# Mutating an antibody against ribosomal protein bL9

The target is large ribosomal subunit protein bL9 (rplI) from Lachnospira eligens.

Target sequence: MDVILLEDVKTLGKKGQIVKINDGYARNYVLPKKLGIEATAKNLNDLKLARKREEKEAAEELAAAKELAAKIKECTVTVSMKTGEGGRTFGTVSTKEVAEEAKKQLGLDIDKKKMKLDVPIKALGNYIIQIKLHKDVTAELTVKVVEK

Starting antibody Fv, with heavy (HC) and light (LC) chains each numbered sequentially: VH: EVQLVESGGGLVQPGRSLRLSCTASGFTFSDHYMDWVRQAPGKGLEWVAEIRDKDFWYTTYYAESVKGRFTISRDDSKSIVYLQMNSLRTEDTALYYCARGSSTSKYGYFDYWGKGTTVTVSS VL: DIQMTQSPSSVSASVGDRVTITCRASQSIVWYLNWYQQKPGKAPKLLIYYADALQSGVPSRFSGSGSGTDFTLTISSLQPEDFASYFCQQSHEKPWTFGGGTKVEME

Computed backbone of the complex, before any changes:
Amino acid sequence: MDVILLEDVKTLGKKGQIVKINDGYARNYVLPKKLGIEATAKNLNDLKLARKREEKEAAEELAAAKELAAKIKECTVTVSMKTGEGGRTFGTVSTKEVAEEAKKQLGLDIDKKKMKLDVPIKALGNYIIQIKLHKDVTAELTVKVVEK
Amino acid sequence: EVQLVESGGGLVQPGRSLRLSCTASGFTFSDHYMDWVRQAPGKGLEWVAEIRDKDFWYTTYYAESVKGRFTISRDDSKSIVYLQMNSLRTEDTALYYCARGSSTSKYGYFDYWGKGTTVTVSS
Amino acid sequence: DIQMTQSPSSVSASVGDRVTITCRASQSIVWYLNWYQQKPGKAPKLLIYYADALQSGVPSRFSGSGSGTDFTLTISSLQPEDFASYFCQQSHEKPWTFGGGTKVEME
């Protein structure tokens, strides 16, 4: 019996492969355990449609991330630092503070773990922070640091 | 124990607005898609709207019958999903269920439902 | 949109009976067919997802089968708590659509 594997099976092959197996093994183990389906013309077409559904969902995820990245590129979040005598700044601006202000000012709910700062923000000025939105999409958020 | 509690239903005149809320507990709300499904009196179930999770940047989808009039939204910090219903029509009269969608890899079925909140649209 | 045709619309049955409910899609939905139970005045409850996968906590007397366009829900030995309405739902493509329902009533 020819069987399409629905998942990786160490003794048989990889997900999506068509394997020839003994009819008894197919009927008593592989098919009932949902490890595969019979490689009929109908089942091959159904698998093709299922893969298209998965591909459409992955494309929608990627498109949503790209659209958000384009919006973030046009945004600026403002963060304040305390200054002392002679205009010296104290402390650093953390990703936590940037994430909090991004949510407050822009409505962006970004996990601080997805943010990357190349160097600590220790002075006033404009900075660009990278935000990983998707495995294949990174956004750039402008951070304007001003005197409190 | 997963719980979904809908509120905000009521009697309204055609053309008016209503906002439904669904408060969730007992699971990681931010990891799930959330849906509204409605059931008109003596009728079957109709999918209304879906809002995806943070990983999909809260992308929304609507049934054609409500597109442009209804807005689904969520607040992950409060574990609440909302349905803003504008320009209500008599055909929007239904029991509105909040339903939990699957997490990202197995979606499109609703493993937990609330008890629903009733919306009646009549003159 | 994918139309879901459910039959019968109602069935009268006794405790212990085998009950079979069918659901037909207007086009192939592969195995993306889900079954729900709904008792009067209560929310729907998921029984079966993806044609034949039993939801956790659902009794083994419930089973699902089919792929493509034709699907079946079977209750092998009807219990008193199984008198309810049953709905199929496709999740192959949006909009998600439901069958018209089957009411299982006491004979």
């Amino acid at each position: 019996m020819d069987v399409i594997l629905l998942e990786d099976v160490k003794t048989l092959g990889k997900k999506g492969q068509i394997v020839k197996i003994n009819d008894g093994y197919a009927r008593n183990y592989v098919l009932p355990k949902k490890l595969g389906i019979e490689a009929t013309a109908k089942n091959l077409n159904d698998l093709k449609l299922a893969r298209k559904r998965e591909e459409k969902e992955a494309a929608e995820e990627l498109a949503a991330a790209k659209e958000l990245a384009a919006k973030i590129k046009e945004c600026t979040v403002t963060v304040s630092m305390k200054t002392g005598e002679g205009g010296r700044t104290f402390g650093t601006v953390s990703t936590k503070e940037v994430a909090e202000e991004a949510k407050k000012q822009l409505g962006l709910d970004i996990d601080k773990k997805k943010m990357k700062l190349d160097v600590p923000i220790k002075a006033l000025g404009n900075y660009i922070i990278q935000i990983k939105l998707h495995k294949d999409v990174t956004a750039e958020l402008t951070v304007k640091v001003v005197e409190k | 124990e997963v719980q979904l509690v809908e509120s905000g239903g009521g009697l309204v005149q055609p053309g008016r607005s209503l906002r439904l809320s669904c408060t969730a507990s007992g699971f990681t709300f931010s990891d799930h898609y959330m849906d509204w499904v409605r059931q008109a009196p003596g009728k079957g179930l109709e999918w209304v709207a879906e809002i995806r999770d943070k990983d999909f940047w809260y992308t929304t989808y609507y049934a054609e019958s409500v597109k442009g009039r209804f807005t689904i939204s969520r607040d992950d910090s409060k574990s609440i999903v909302y349905l803003q219903m504008n320009s209500l029509r008599t055909e929007d009269t239904a029991l509105y269920y909040c339903a939990r969608g699957s997490s990202t890899s197995k979606y499109g079925y609703f493993d937990y439902w609330g008890k629903g909140t009733t919306v009646t649209v009549s003159s | 949109d994918i139309q879901m045709t459910q039959s019968p619309s109602s069935v009268s049955a006794s405790v212990g009976d085998r009950v079979t409910i069918t659901c037909r899609a207007s086009q192939s939905i592969v195995w993306y067919l889900n079954w729900y139970q709904q008792k009067p005045g209560k929310a729907p409850k998921l029984l079966i997802y993806y044609a034949d996968a039993l939801q956790s906590g659902v009794p083994s007397r419930f089973s699902g089968s089919g792929s493509g366009t034709d699907f079946t829900l079977t209750i092998s030995s009807l219990q008193p708590e199984d008198f309810a309405s049953y709905f199929c739902q496709q999740s192959h493509e949006k909009p998600w659509t439901f069958g018209g329902g089957t009411k299982v009533e006491m004979e």

Every structure and outcome here is computed, not measured in an assay.

## 1. HC F56R

HC F56, in CDR-H2, rests against target E61. What is the expected effect of arginine here?

Result: Expected to enhance binding, so this mutant becomes the baseline. Arginine keeps the contact with E61 and adds a salt bridge. A positive charge probably suits this acidic neighbor better than an aromatic ring does.

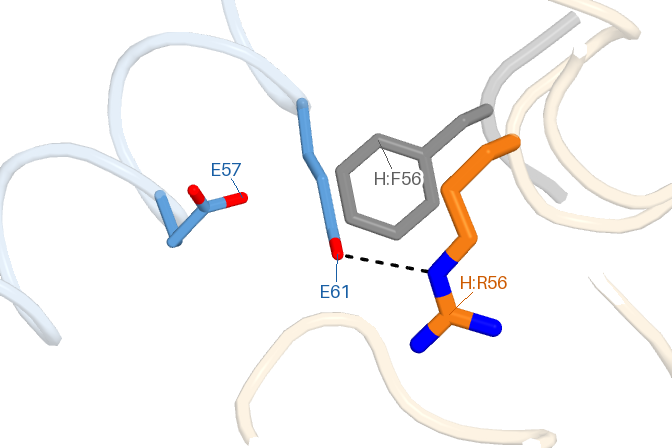
HC F56R beside target E57 and E61, with the old side chain gray, the new one orange and target residues blue. The close-ups each come from a single predicted structure, whose polar contacts are dashed; the text counts only contacts that most of the models share.

## 2. HC R56K and LC S91D

HC R56 pairs with target E61, while LC S91, in CDR-L3, hydrogen-bonds through its backbone to target R53. Do these mutations help, hurt or do neither?

Result: They hurt predicted binding. Lysine still touches E61 but loses the salt bridge, and aspartate only preserves the backbone bond. Either mutation could be responsible, and extra HC packing elsewhere does not compensate.

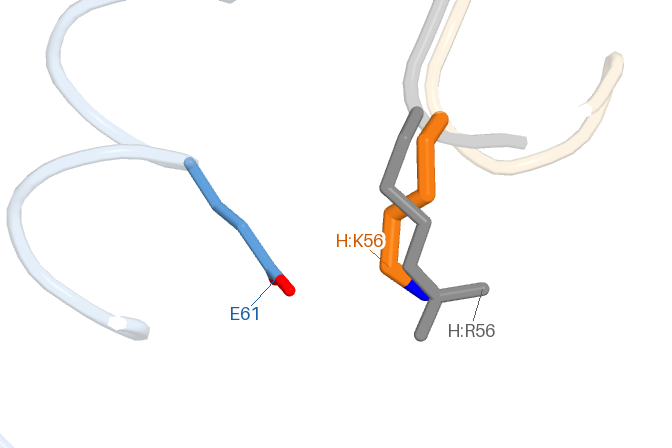
HC R56K beside target E61.

## 3. LC Y32D and LC S91N

LC Y32, in CDR-L1, lies against target A50 and R53, and the LC S91 backbone also holds R53. Is this pair of mutations neutral?

Result: No, it is predicted to be strongly detrimental. The antibody cannot be placed reliably, leaving no contacts to interpret. Losing the aromatic ring is a plausible cause, but the mutations cannot be separated.

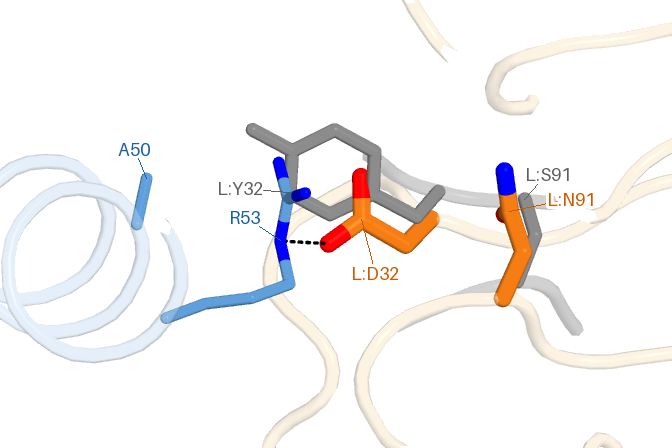
LC Y32D and LC S91N with target A50 and R53.

## 4. HC S105H and LC S91E

HC S105, in CDR-H3, only grazes target R53, the partner of the LC S91 backbone. What should we expect from these mutations?

Result: Expected to diminish binding sharply. Glutamate gains a salt bridge to R53, while histidine finds no lasting contact. HC W57 repacks and loses its hydrogen bond to target L133, and LC H92 loses its backbone bond to R53. These disturbances may outweigh the new charge pair.

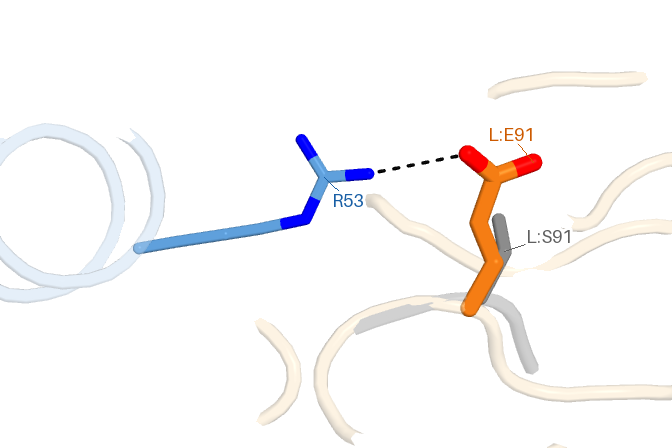
LC S91E beside target R53.

## 5. HC W57F and LC H92Y

HC W57 touches target L68 and L133 and hydrogen-bonds to the L133 backbone. LC H92 leans on target R53 and bonds to it through its own backbone. Helpful, harmful or neutral?

Result: Predicted to help, and both mutations join the baseline. Phenylalanine gives up the hydrogen bond but covers target A64, A65, L68 and L133, a nonpolar patch that plausibly suits a plain ring. Tyrosine keeps the R53 contacts and reaches target L49, touching it and bonding to its backbone. LC K94 also gains a salt bridge to target E57. Neither mutation can be credited alone.

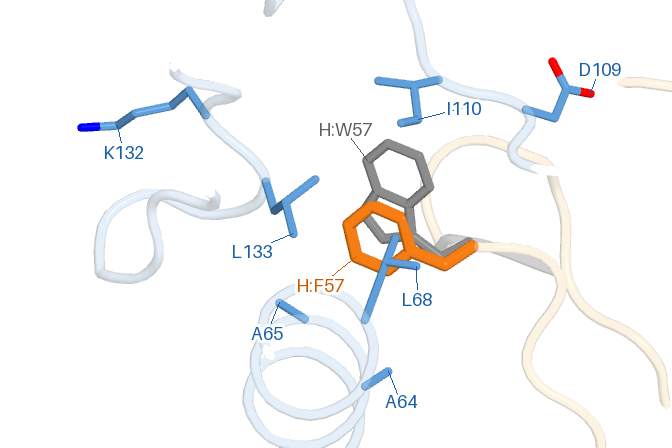
HC W57F among target residues including A64, A65, L68 and L133.

## 6. LC V30T

LC V30, in CDR-L1, sits against D46 and L49 on a target helix. Is threonine a neutral change?

Result: Yes, predicted binding is about the same, and valine stays. Threonine keeps those contacts and adds target A50, while HC Y58 loses its hydrogen bond to target D109. A shape close to valine's may explain the tie.

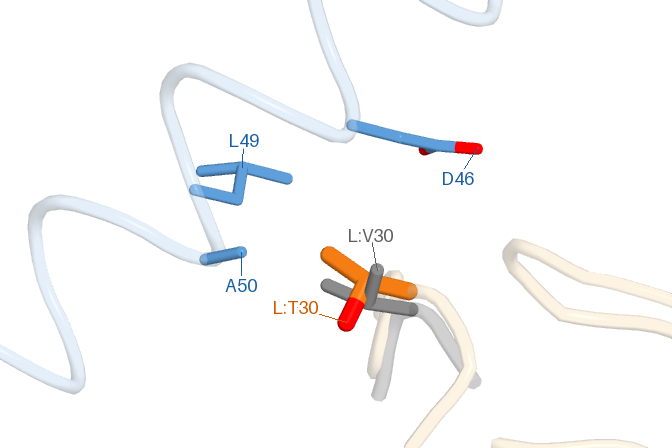
LC V30T with target D46, L49 and A50.

## 7. LC V30N

LC V30 still meets target D46 and L49 in the baseline. What is asparagine expected to do?

Result: Expected to weaken binding greatly. Asparagine keeps the packing and hydrogen-bonds to the D46 backbone. However, LC Y32 leaves target A50, HC Y61 loses its packing against target E60, and LC K94 loses its bridge to target E57. The longer side chain may unsettle the wider interface.

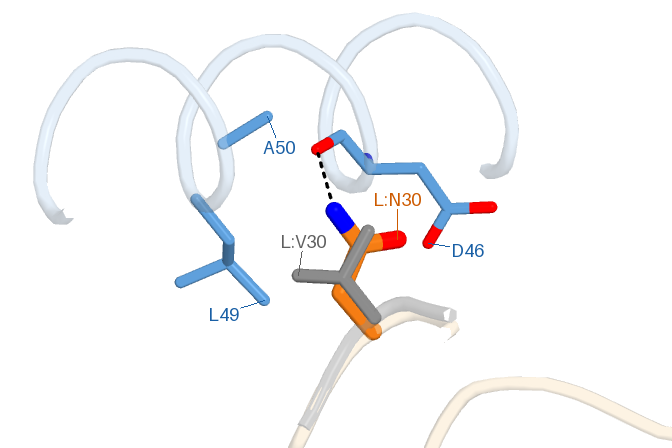
LC V30N with target D46, L49 and A50.

## 8. LC Y32F

LC Y32 covers target A50 and R53. Does removing its hydroxyl help, hurt or make no difference?

Result: Roughly neutral in the prediction, so tyrosine stays. Phenylalanine covers the same residues, with some contacts traded elsewhere. This suggests that the ring matters more than the hydroxyl.

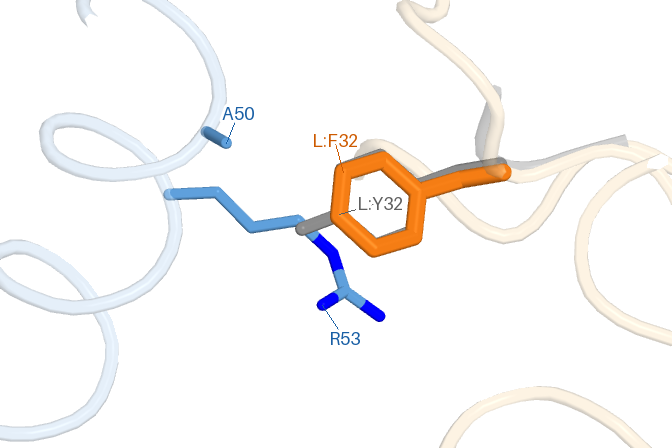
LC Y32F with target A50 and R53.

## 9. LC V30S

Serine now replaces LC V30 against target D46 and L49. Is that neutral for binding?

Result: No, it is predicted to be beneficial and enters the baseline. Serine lets go of L49 but hydrogen-bonds to the D46 backbone. LC W31 settles against target D46 and L47, and framework residue LC S67 bonds to D46. Asparagine makes that backbone bond too, so serine's advantage probably lies in making it with less bulk.

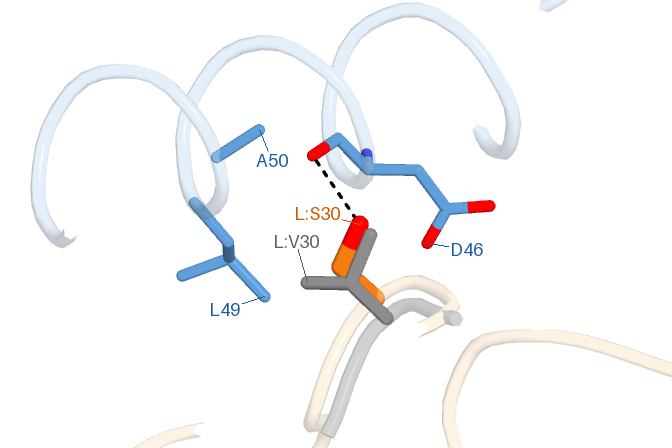
LC V30S with target D46, L49 and A50.

## 10. LC I29V

LC I29, in CDR-L1, just brushes target L49. What is the expected effect of shortening it?

Result: Expected to have essentially no effect, and the baseline stands. Valine makes no consistent target contact, but there was probably little to lose.

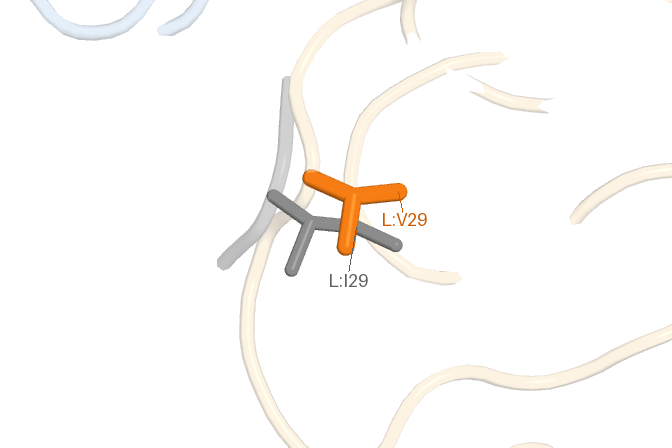
LC I29V, with no target residue near enough to draw.

## 11. LC Y92W

LC Y92 touches and hydrogen-bonds to target L49 and R53. How does tryptophan rate: helpful, harmful or neutral?

Result: About neutral as modelled, so tyrosine remains. Tryptophan loses the bond to the L49 backbone but keeps the packing and the backbone bond to R53. A large ring seems sufficient here.

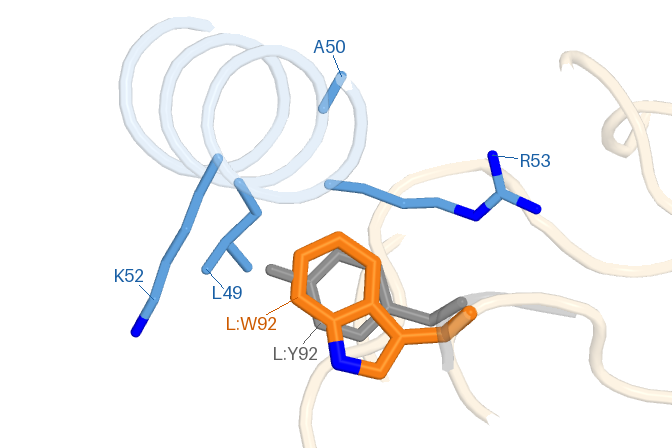
LC Y92W with target L49, A50, K52 and R53.

## 12. HC Y107W and LC Y92D

HC Y107, in CDR-H3, and LC Y92 both press on target R53 and bond to it through their backbones. LC Y92 also holds target L49. Is changing both neutral?

Result: No, it is predicted to be highly detrimental. No trustworthy binding arrangement emerges. Extra bulk at HC 107, the missing ring at LC 92, or both could disrupt the fit around R53.

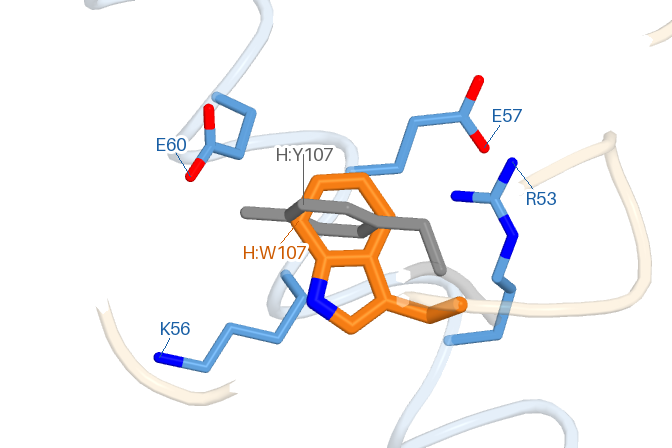
HC Y107W near target R53, K56, E57 and E60, with the old binder laid onto the new pose.

## 13. HC K54R and LC S30Y

HC K54, in CDR-H2, forms a salt bridge with target D109, and LC S30 bonds to the backbone of target D46. What effect is expected from this pair?

Result: Expected to diminish binding severely. The modelled pose is too uncertain to explain why. Arginine preserves the charge, while tyrosine may crowd a position that seems to prefer small residues, but neither is tested alone.

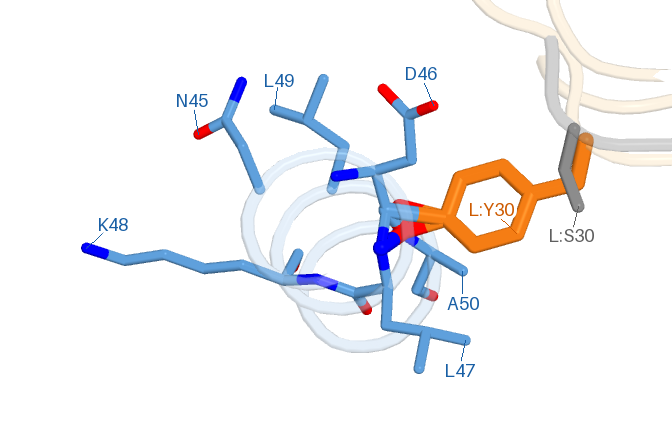
LC S30Y along target N45 to A50, with the old binder laid onto the new pose.

## 14. LC S91F

LC S91 engages target R53 through its backbone. Does phenylalanine help, hurt or leave binding unchanged?

Result: It hurts predicted binding badly. The antibody adopts a different pose, in which this residue touches target K56 and bonds to it through its backbone instead. The original arrangement may have no room for the ring.

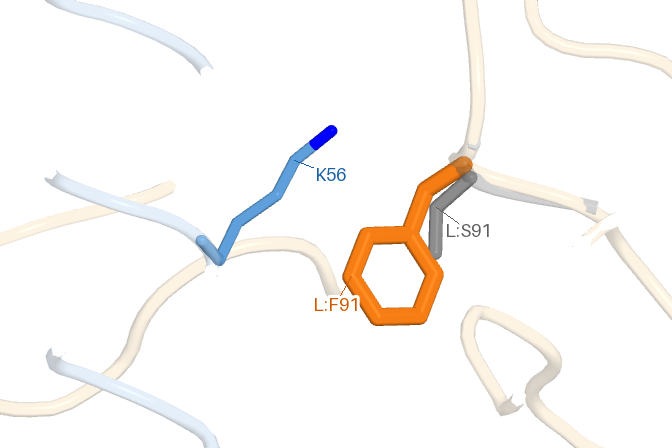
LC S91F beside target K56, with the old binder laid onto the new pose.

## What this target wants from a binder

The best design is mutant 9, which carries HC F56R, HC W57F, LC V30S and LC H92Y. Its predicted binding is far better than the starting antibody's, and its interface is modelled with confidence.

Final sequence: VH: EVQLVESGGGLVQPGRSLRLSCTASGFTFSDHYMDWVRQAPGKGLEWVAEIRDKDRFYTTYYAESVKGRFTISRDDSKSIVYLQMNSLRTEDTALYYCARGSSTSKYGYFDYWGKGTTVTVSS VL: DIQMTQSPSSVSASVGDRVTITCRASQSISWYLNWYQQKPGKAPKLLIYYADALQSGVPSRFSGSGSGTDFTLTISSLQPEDFASYFCQQSYEKPWTFGGGTKVEME

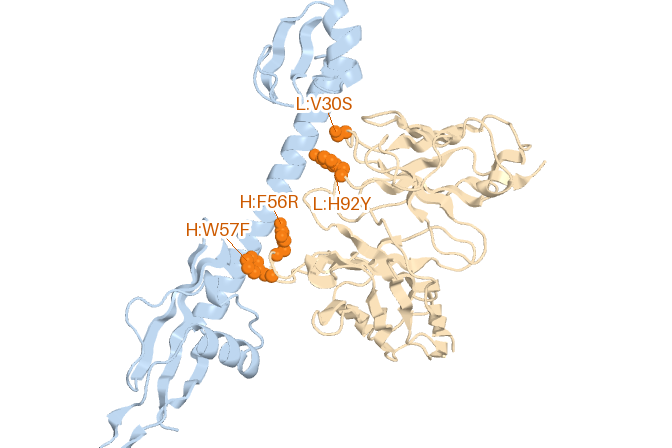
The final complex, with the target pale blue, the binder pale orange and side chains that differ from the start as orange spheres.

The predictions favor surrounding target R53 with aromatic rings at HC 107, LC 32 and LC 92, supported by backbone hydrogen bonds from HC 107, LC 91 and LC 92. Tyrosine or phenylalanine serves at LC 32, and tyrosine or tryptophan at LC 92.

They also favor positive side chains opposite the target's acids: HC R52 facing E57 and E60, HC R56 facing E61, HC K54 facing D109, and LC K94 facing E60. The nonpolar patch around target L68 and L133 accommodates phenylalanine at HC 57, while target D46 is best met by a small hydrogen-bonding serine at LC 30.

The predictions argue against residues larger than valine at LC 30, and against replacing LC S91, since every mutant that does so fares worse. Aspartate in place of the rings at LC 32 or LC 92 also looks risky, though that evidence comes only from paired mutations. A new hydrogen bond or salt bridge appears worthwhile only when the surrounding interface holds.